User: Which surface of the target does this binder cover? The target is a PUB domain-containing protein from Pentapetalae, possibly just one domain of it, and the binder is an 88-residue minibinder.

Target: MKRKAQELRDQARKNNEEEKRFEREREKKRISYGKELIEAKRVLEENERKRYLALKQSEKEEEKRAKEKIKWKLEQDKLERRGKVQMPLKSPAKQSVVQQKQISHDPIMSVSKVELMSECLRSLKRNHMDNEAKVRRAFQTLLTYVGNVARDPNQEKFRKIRMSNPKFQERIGGMKEGVEFLELCGFERREEFLYLGSEKVNMTLLNSAGSLLKSAITNPFFGVFNRPKEEI

Starting binder: MSEEKRRRRERNLRILERWFEADLEFLISFFKQQVKNARAAILAVSKSEEEAERKMRQALKIIERLFRKQVAYLIEEFEYGKRLIERS

Advisor: The binder's two helices lie across the target's helical stretches P107 to R122 and T204 to S215, and the aromatic-rich loop from N219 to F225. They also reach a long helix near the target's N terminus. All structures and outcomes here come from computation, and none is measured.

User: What does M1Y do at the start of the binder?

Advisor: It ranks lower than the starting design. Neither methionine nor tyrosine touches the target steadily from this loop position. The binder adopts a different pose, but no local contact explains the drop.

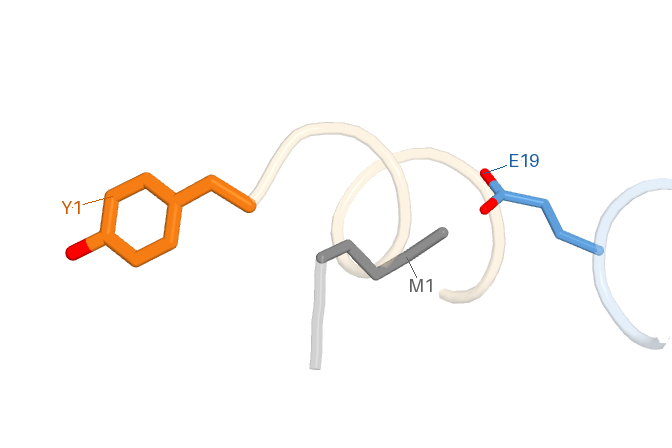
Binder substitution M1Y near target E19, with the old side chain gray, the new one orange and target residues blue. Here and below, any dashes link polar atoms that lie close in one sampled model; the discussion ignores those that don't recur across predictions.

User: And A72V, in the second helix?

Advisor: The modelled interface deteriorates sharply. Binder A72 has no steady target contact, yet with valine there is no reliable pose. A bulkier, beta-branched side chain may crowd its neighbors or suit the helix less well, though the contacts cannot confirm that.

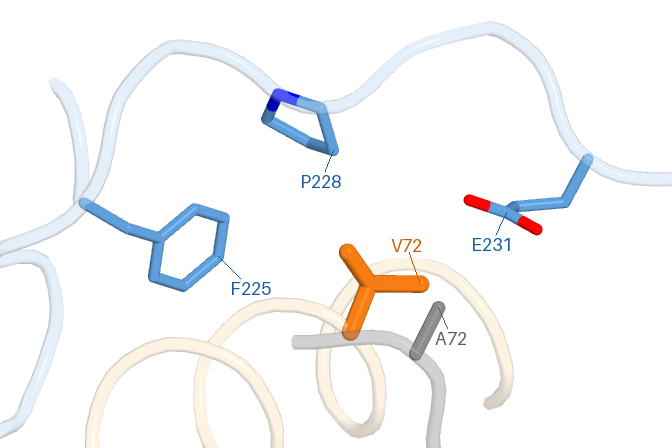
Binder A72V with target F225, P228 and E231.

User: How does Q34K fare in the first helix?

Advisor: It scores far below the start. Binder Q34 rests against target V114 and hydrogen bonds to target S208, while the lysine mutant cannot be placed with confidence. A neutral amide can both donate and accept hydrogen bonds, and probably fits this spot better than a longer, charged group.

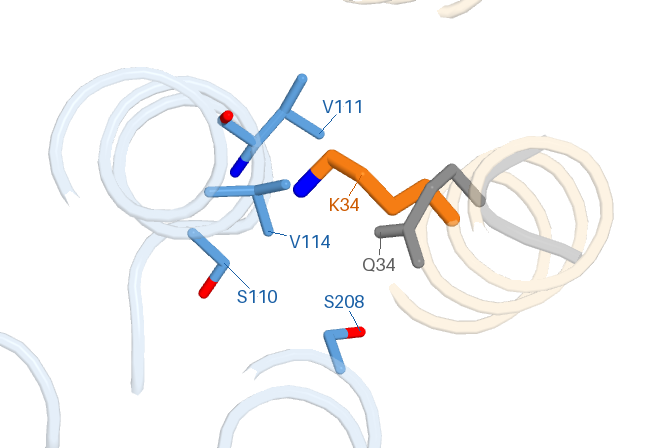
Binder Q34K with target S110, V111, V114 and S208.

User: What about L84G?

Advisor: It is predicted to diminish binding greatly, and no dependable pose emerges. Binder L84 only grazes target F221, so that contact seems too small to explain the loss. Glycine removes a hydrophobic side chain and loosens the backbone, which may destabilize the second helix.

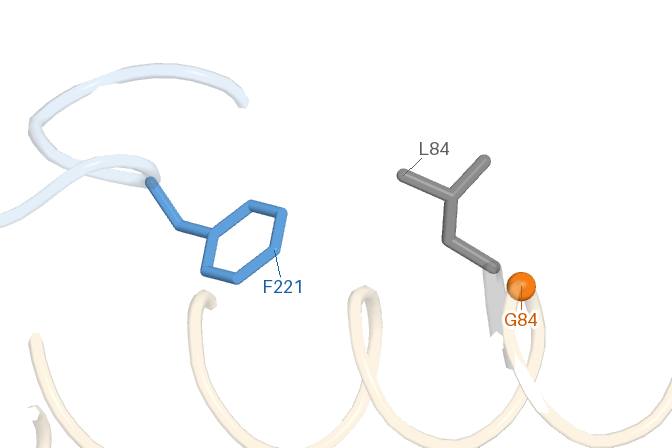
Binder L84G beside target F221.

User: What happens with E76Q?

Advisor: This mutant is far inferior by the score. Binder E76 lies against target F225, and with glutamine the binding mode becomes uncertain. The two side chains have nearly the same shape, which points to charge, but E76 has no salt bridge with the target to explain it.

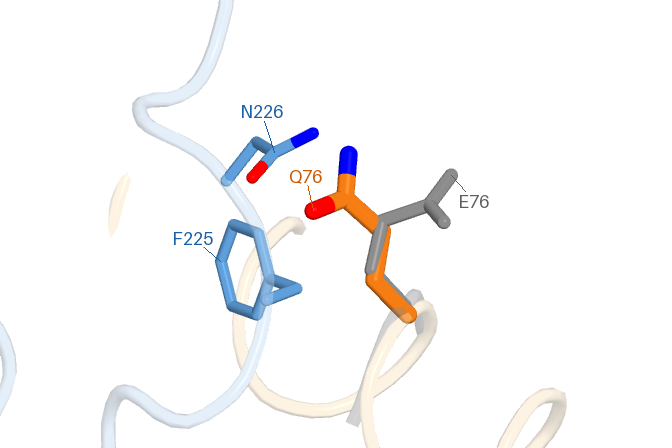
Binder E76Q with target F225 and N226.

User: And E49P?

Advisor: It ranks about level with the start and is not kept. Binder E49 has no steady partner, whereas proline touches target L55 and E59. In the shifted pose, binder L13 and R39 gain contacts with target F22 and R51, but binder E10 nears the like-charged target E18 and binder Y73 leaves target P228. The gains and losses may cancel.

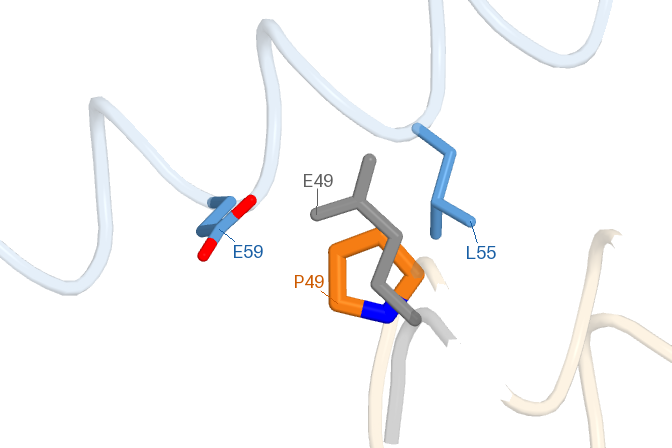
Binder E49P with target L55 and E59.

User: What does E86P do near the end of the second helix?

Advisor: It scores below the start. Neither residue holds a target contact. The pose shifts and binder Y73 leaves target P228, but E49P loses that same contact without a net cost. Proline may instead disturb the end of the helix, since it lacks a backbone NH.

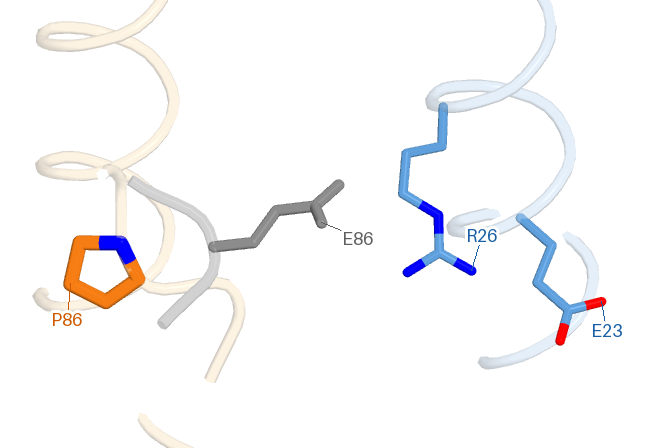
Binder E86P with target E23 and R26.

User: How about F67V+E77M?

Advisor: The pair ranks far lower, with no trustworthy pose. In the starting design, binder F67 leans on target L44. Binder E77 forms a salt bridge with target R122, hydrogen bonds to target N219 and the backbone of G223, and nestles against the loop's F221, F222 and F225. Methionine cannot reproduce that polar network, a plausible cause, although F67V may contribute.

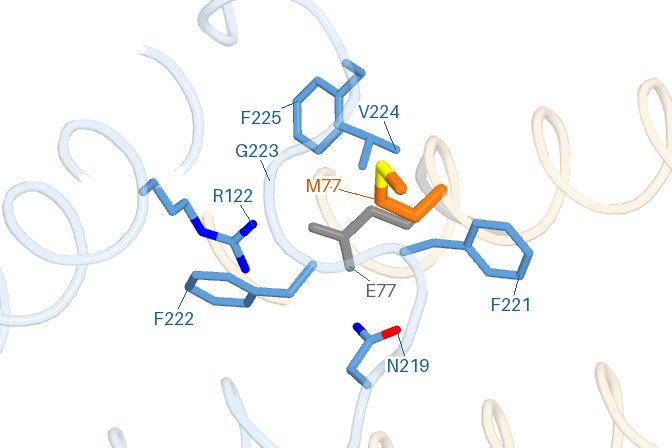
Binder E77M with target R122, N219 and F221 through F225.

User: What comes of D23E+K61E?

Advisor: The modelled interface improves, and this mutant becomes the current lead. Binder D23 hydrogen bonds to target N219, while the longer E23 bonds to target S215 instead. As the pose shifts, binder W19 gains target N219 and binder I62 gains target E115, though binder Y73 loses its hydrogen bond to target E119. Binder position 61 has no steady contact either way. Glutamate's extra reach at 23 may help, but the two substitutions cannot be credited separately.

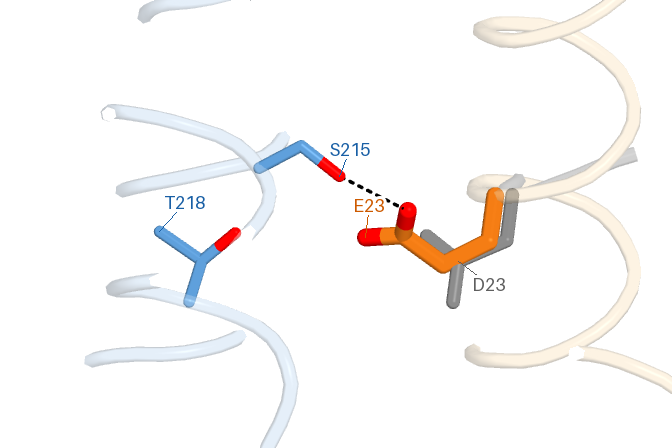
Binder D23E with target S215 and T218.

User: What does N12D+Y73V do on top of that?

Advisor: It scores far below the current lead and has no reliable placement. Binder N12 has no steady partner, but binder Y73 lies against target R122, R227 and P228. Valine is probably too short to replace that broad ring, though the added charge at binder position 12 could also matter.

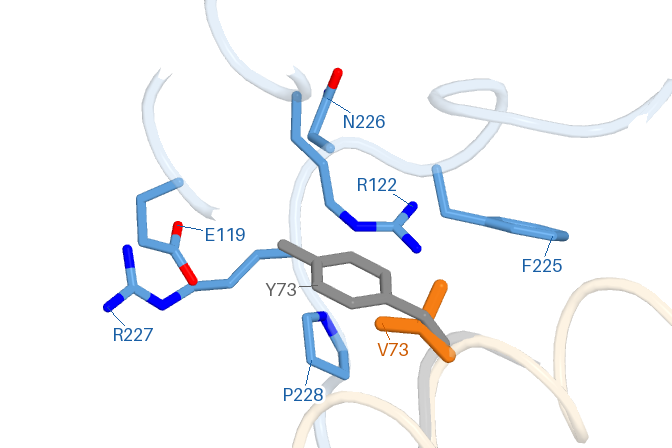
Binder Y73V with target E119, R122 and F225 through P228.

User: And I75V+E77L?

Advisor: A large drop in binding is predicted, and the pose is unresolved. Binder I75 makes no steady target contact. Binder E77 pairs with target R122, hydrogen bonds to target N219 and touches target F221. Leucine, like methionine, offers these polar partners neither charge nor hydrogen bonds, but again a second substitution clouds the cause.

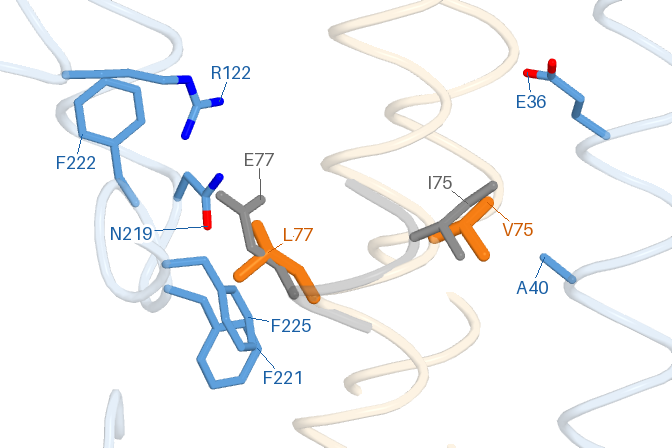
Binder I75V+E77L with target E36, A40, R122, N219, F221, F222 and F225.

User: What about L60F+L84F?

Advisor: This mutant is much inferior to the current lead by the score. Binder F60 reaches target E48, where L60 has no steady contact, but binder F84 loses the contact L84 makes with target F221. The pose shifts, separating binder W19 from target F221 and binder I62 from target E115. The larger rings may pull the binder out of register, and either could be responsible.

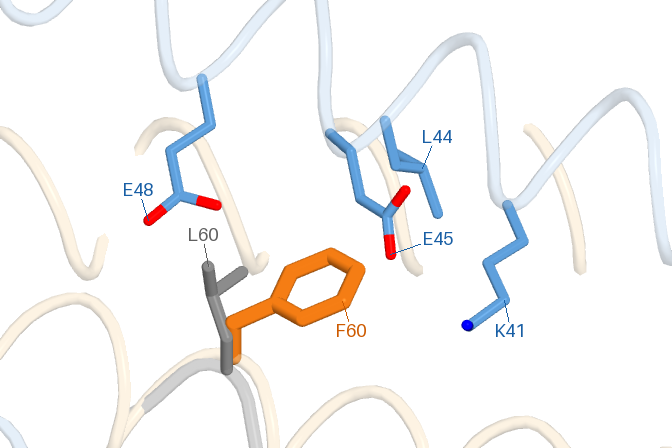
Binder L60F with target K41, L44, E45 and E48.

User: How does F30V do?

Advisor: The modelled interface deteriorates severely. Binder F30 spans target V114, S208, S211 and L212, bridging separate helices, and the valine mutant finds no convincing pose. The small side chain probably leaves this partly hydrophobic patch unfilled.

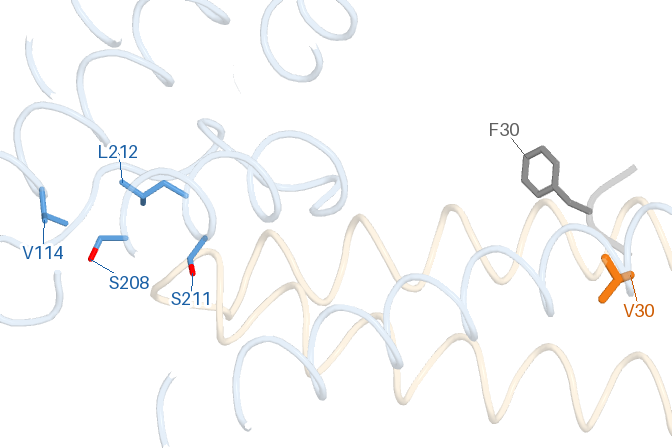
Binder F30V with target V114, S208, S211 and L212.

User: And R9W?

Advisor: It ranks far below the current lead. Neither arginine nor tryptophan steadily touches the target. The pose shifts and binder I62 loses target E115, but the contacts do not show why a distant substitution costs so much.

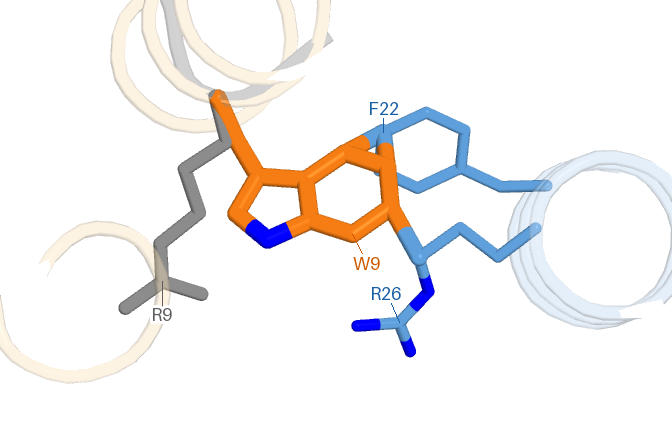
Binder R9W with target F22 and R26.

User: What is the effect of W19K?

Advisor: It is predicted to diminish binding. Binder W19 covers target N219, P220 and F221. Lysine, in a different pose, touches target F221 and F225 instead. A flat indole likely suits the proline and its neighbors better than a flexible, charged chain does.

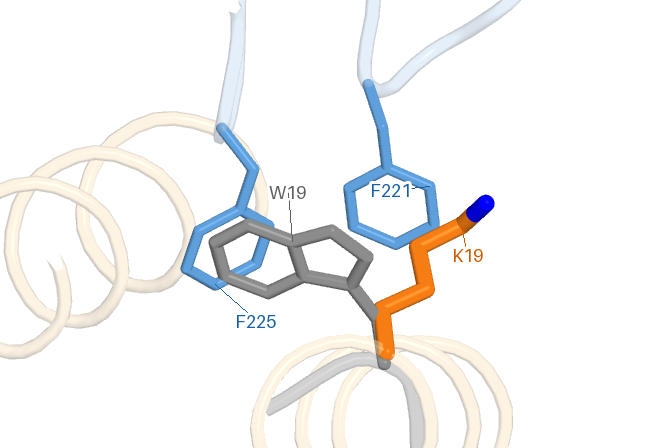
Binder W19K with target F221 and F225.

User: What about Q70E?

Advisor: It is predicted to boost binding and becomes the current lead, retaining D23E+K61E. Binder Q70 hydrogen bonds to target S118 and R122. Glutamate keeps the bond to S118 and forms a salt bridge with R122. Adding a complementary charge at nearly the same size is the likely benefit, although the overall pose also changes.

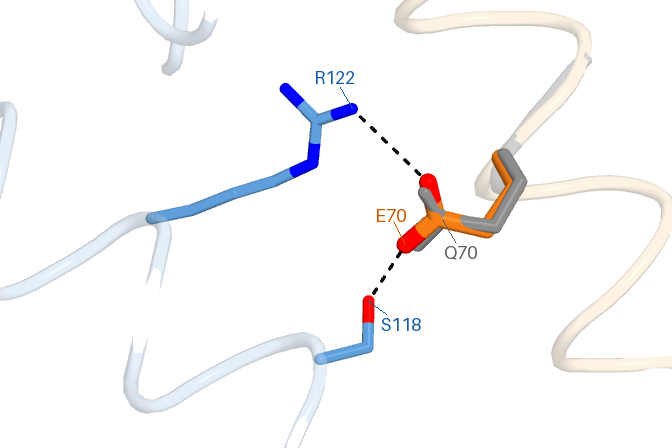
Binder Q70E with target S118 and R122.

User: How does Y73K+E77V compare?

Advisor: It scores far below the new lead, and its pose is uncertain. In the lead, binder Y73 rests on target R122 and N226, while binder E77 ties together target R122, N219 and the backbone of G223, beside F221 and F222. The mutant removes an acid and adds a positive charge near the target's arginine. Both changes could hurt, and their shares are unknown.

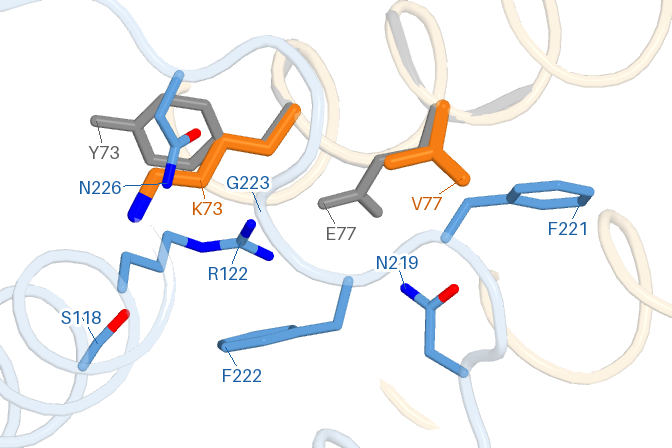
Binder Y73K+E77V with target S118, R122, N219, F221, F222, G223 and N226.

User: And F67Y+R87K?

Advisor: The score is essentially unchanged, so the current lead stays. Binder F67 has no steady contact in this lead, whereas Y67 hydrogen bonds to the backbone of target R30 and touches target Y33, G34 and L37. Binder position 87 has no steady partner either way. The shifted pose brings binder F20, L24 and I28 onto target R26, K29 and Y33, but takes binder I15 off target E36 and L37, and binder L16 off target L37. One set of contacts seems to replace another.

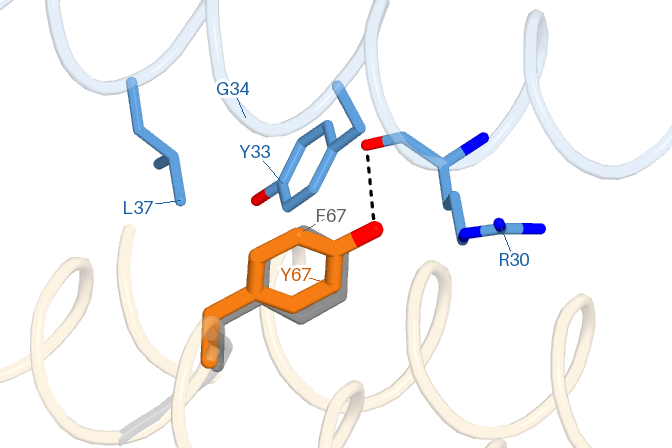
Binder F67Y with target R30, Y33, G34 and L37.

User: Which design is best overall?

Advisor: The one carrying D23E+K61E+Q70E. It ranks far higher than the start, and its predicted interface is confident.

Final binder: MSEEKRRRRERNLRILERWFEAELEFLISFFKQQVKNARAAILAVSKSEEEAERKMRQALEIIERLFRKEVAYLIEEFEYGKRLIERS

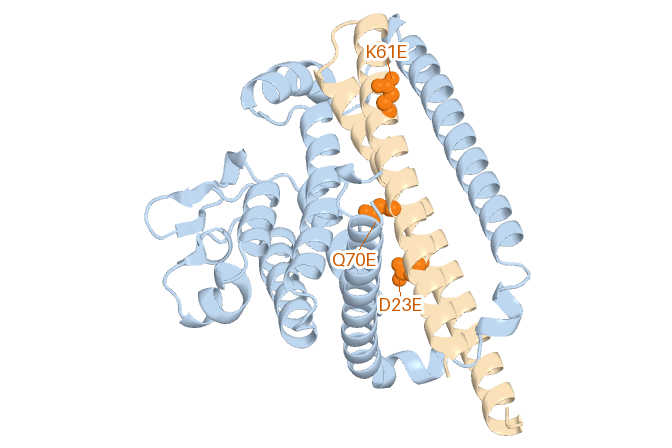
The final complex, with the target pale blue, the binder pale orange and the side chains that differ from the start as orange spheres.

User: So what does this target want from a binder?

Advisor: The predictions favor large aromatics on the binder's first helix: F30 over target V114 and L212, and W19 against target P220 and F221. They also favor neutral Q34 facing target S208. Binder E23 reaches target S215, though its benefit is seen only together with K61E.

On the second helix, they favor acids around target R122. The evidence is direct for binder E70, while the case for E77 and the neighboring Y73 ring rests on paired substitutions. Binder R65 and K69 complement target E115, and K69 also pairs with target E119. Binder I42, V45, I62, I63 and L66 supply hydrophobic cover from target P107 to E115, although none is tested by substitution.

The predictions argue against shrinking binder F30, placing lysine at 19 or 34, neutralizing E76, or putting glycine at 84 or proline at 86. Replacing binder E77 with a hydrophobic residue also looks risky. Even binder positions with no steady contact, such as 1, 9 and 72, can be sensitive to added bulk, and new contacts along the target's N-terminal helix bring no predicted gain in these mutants.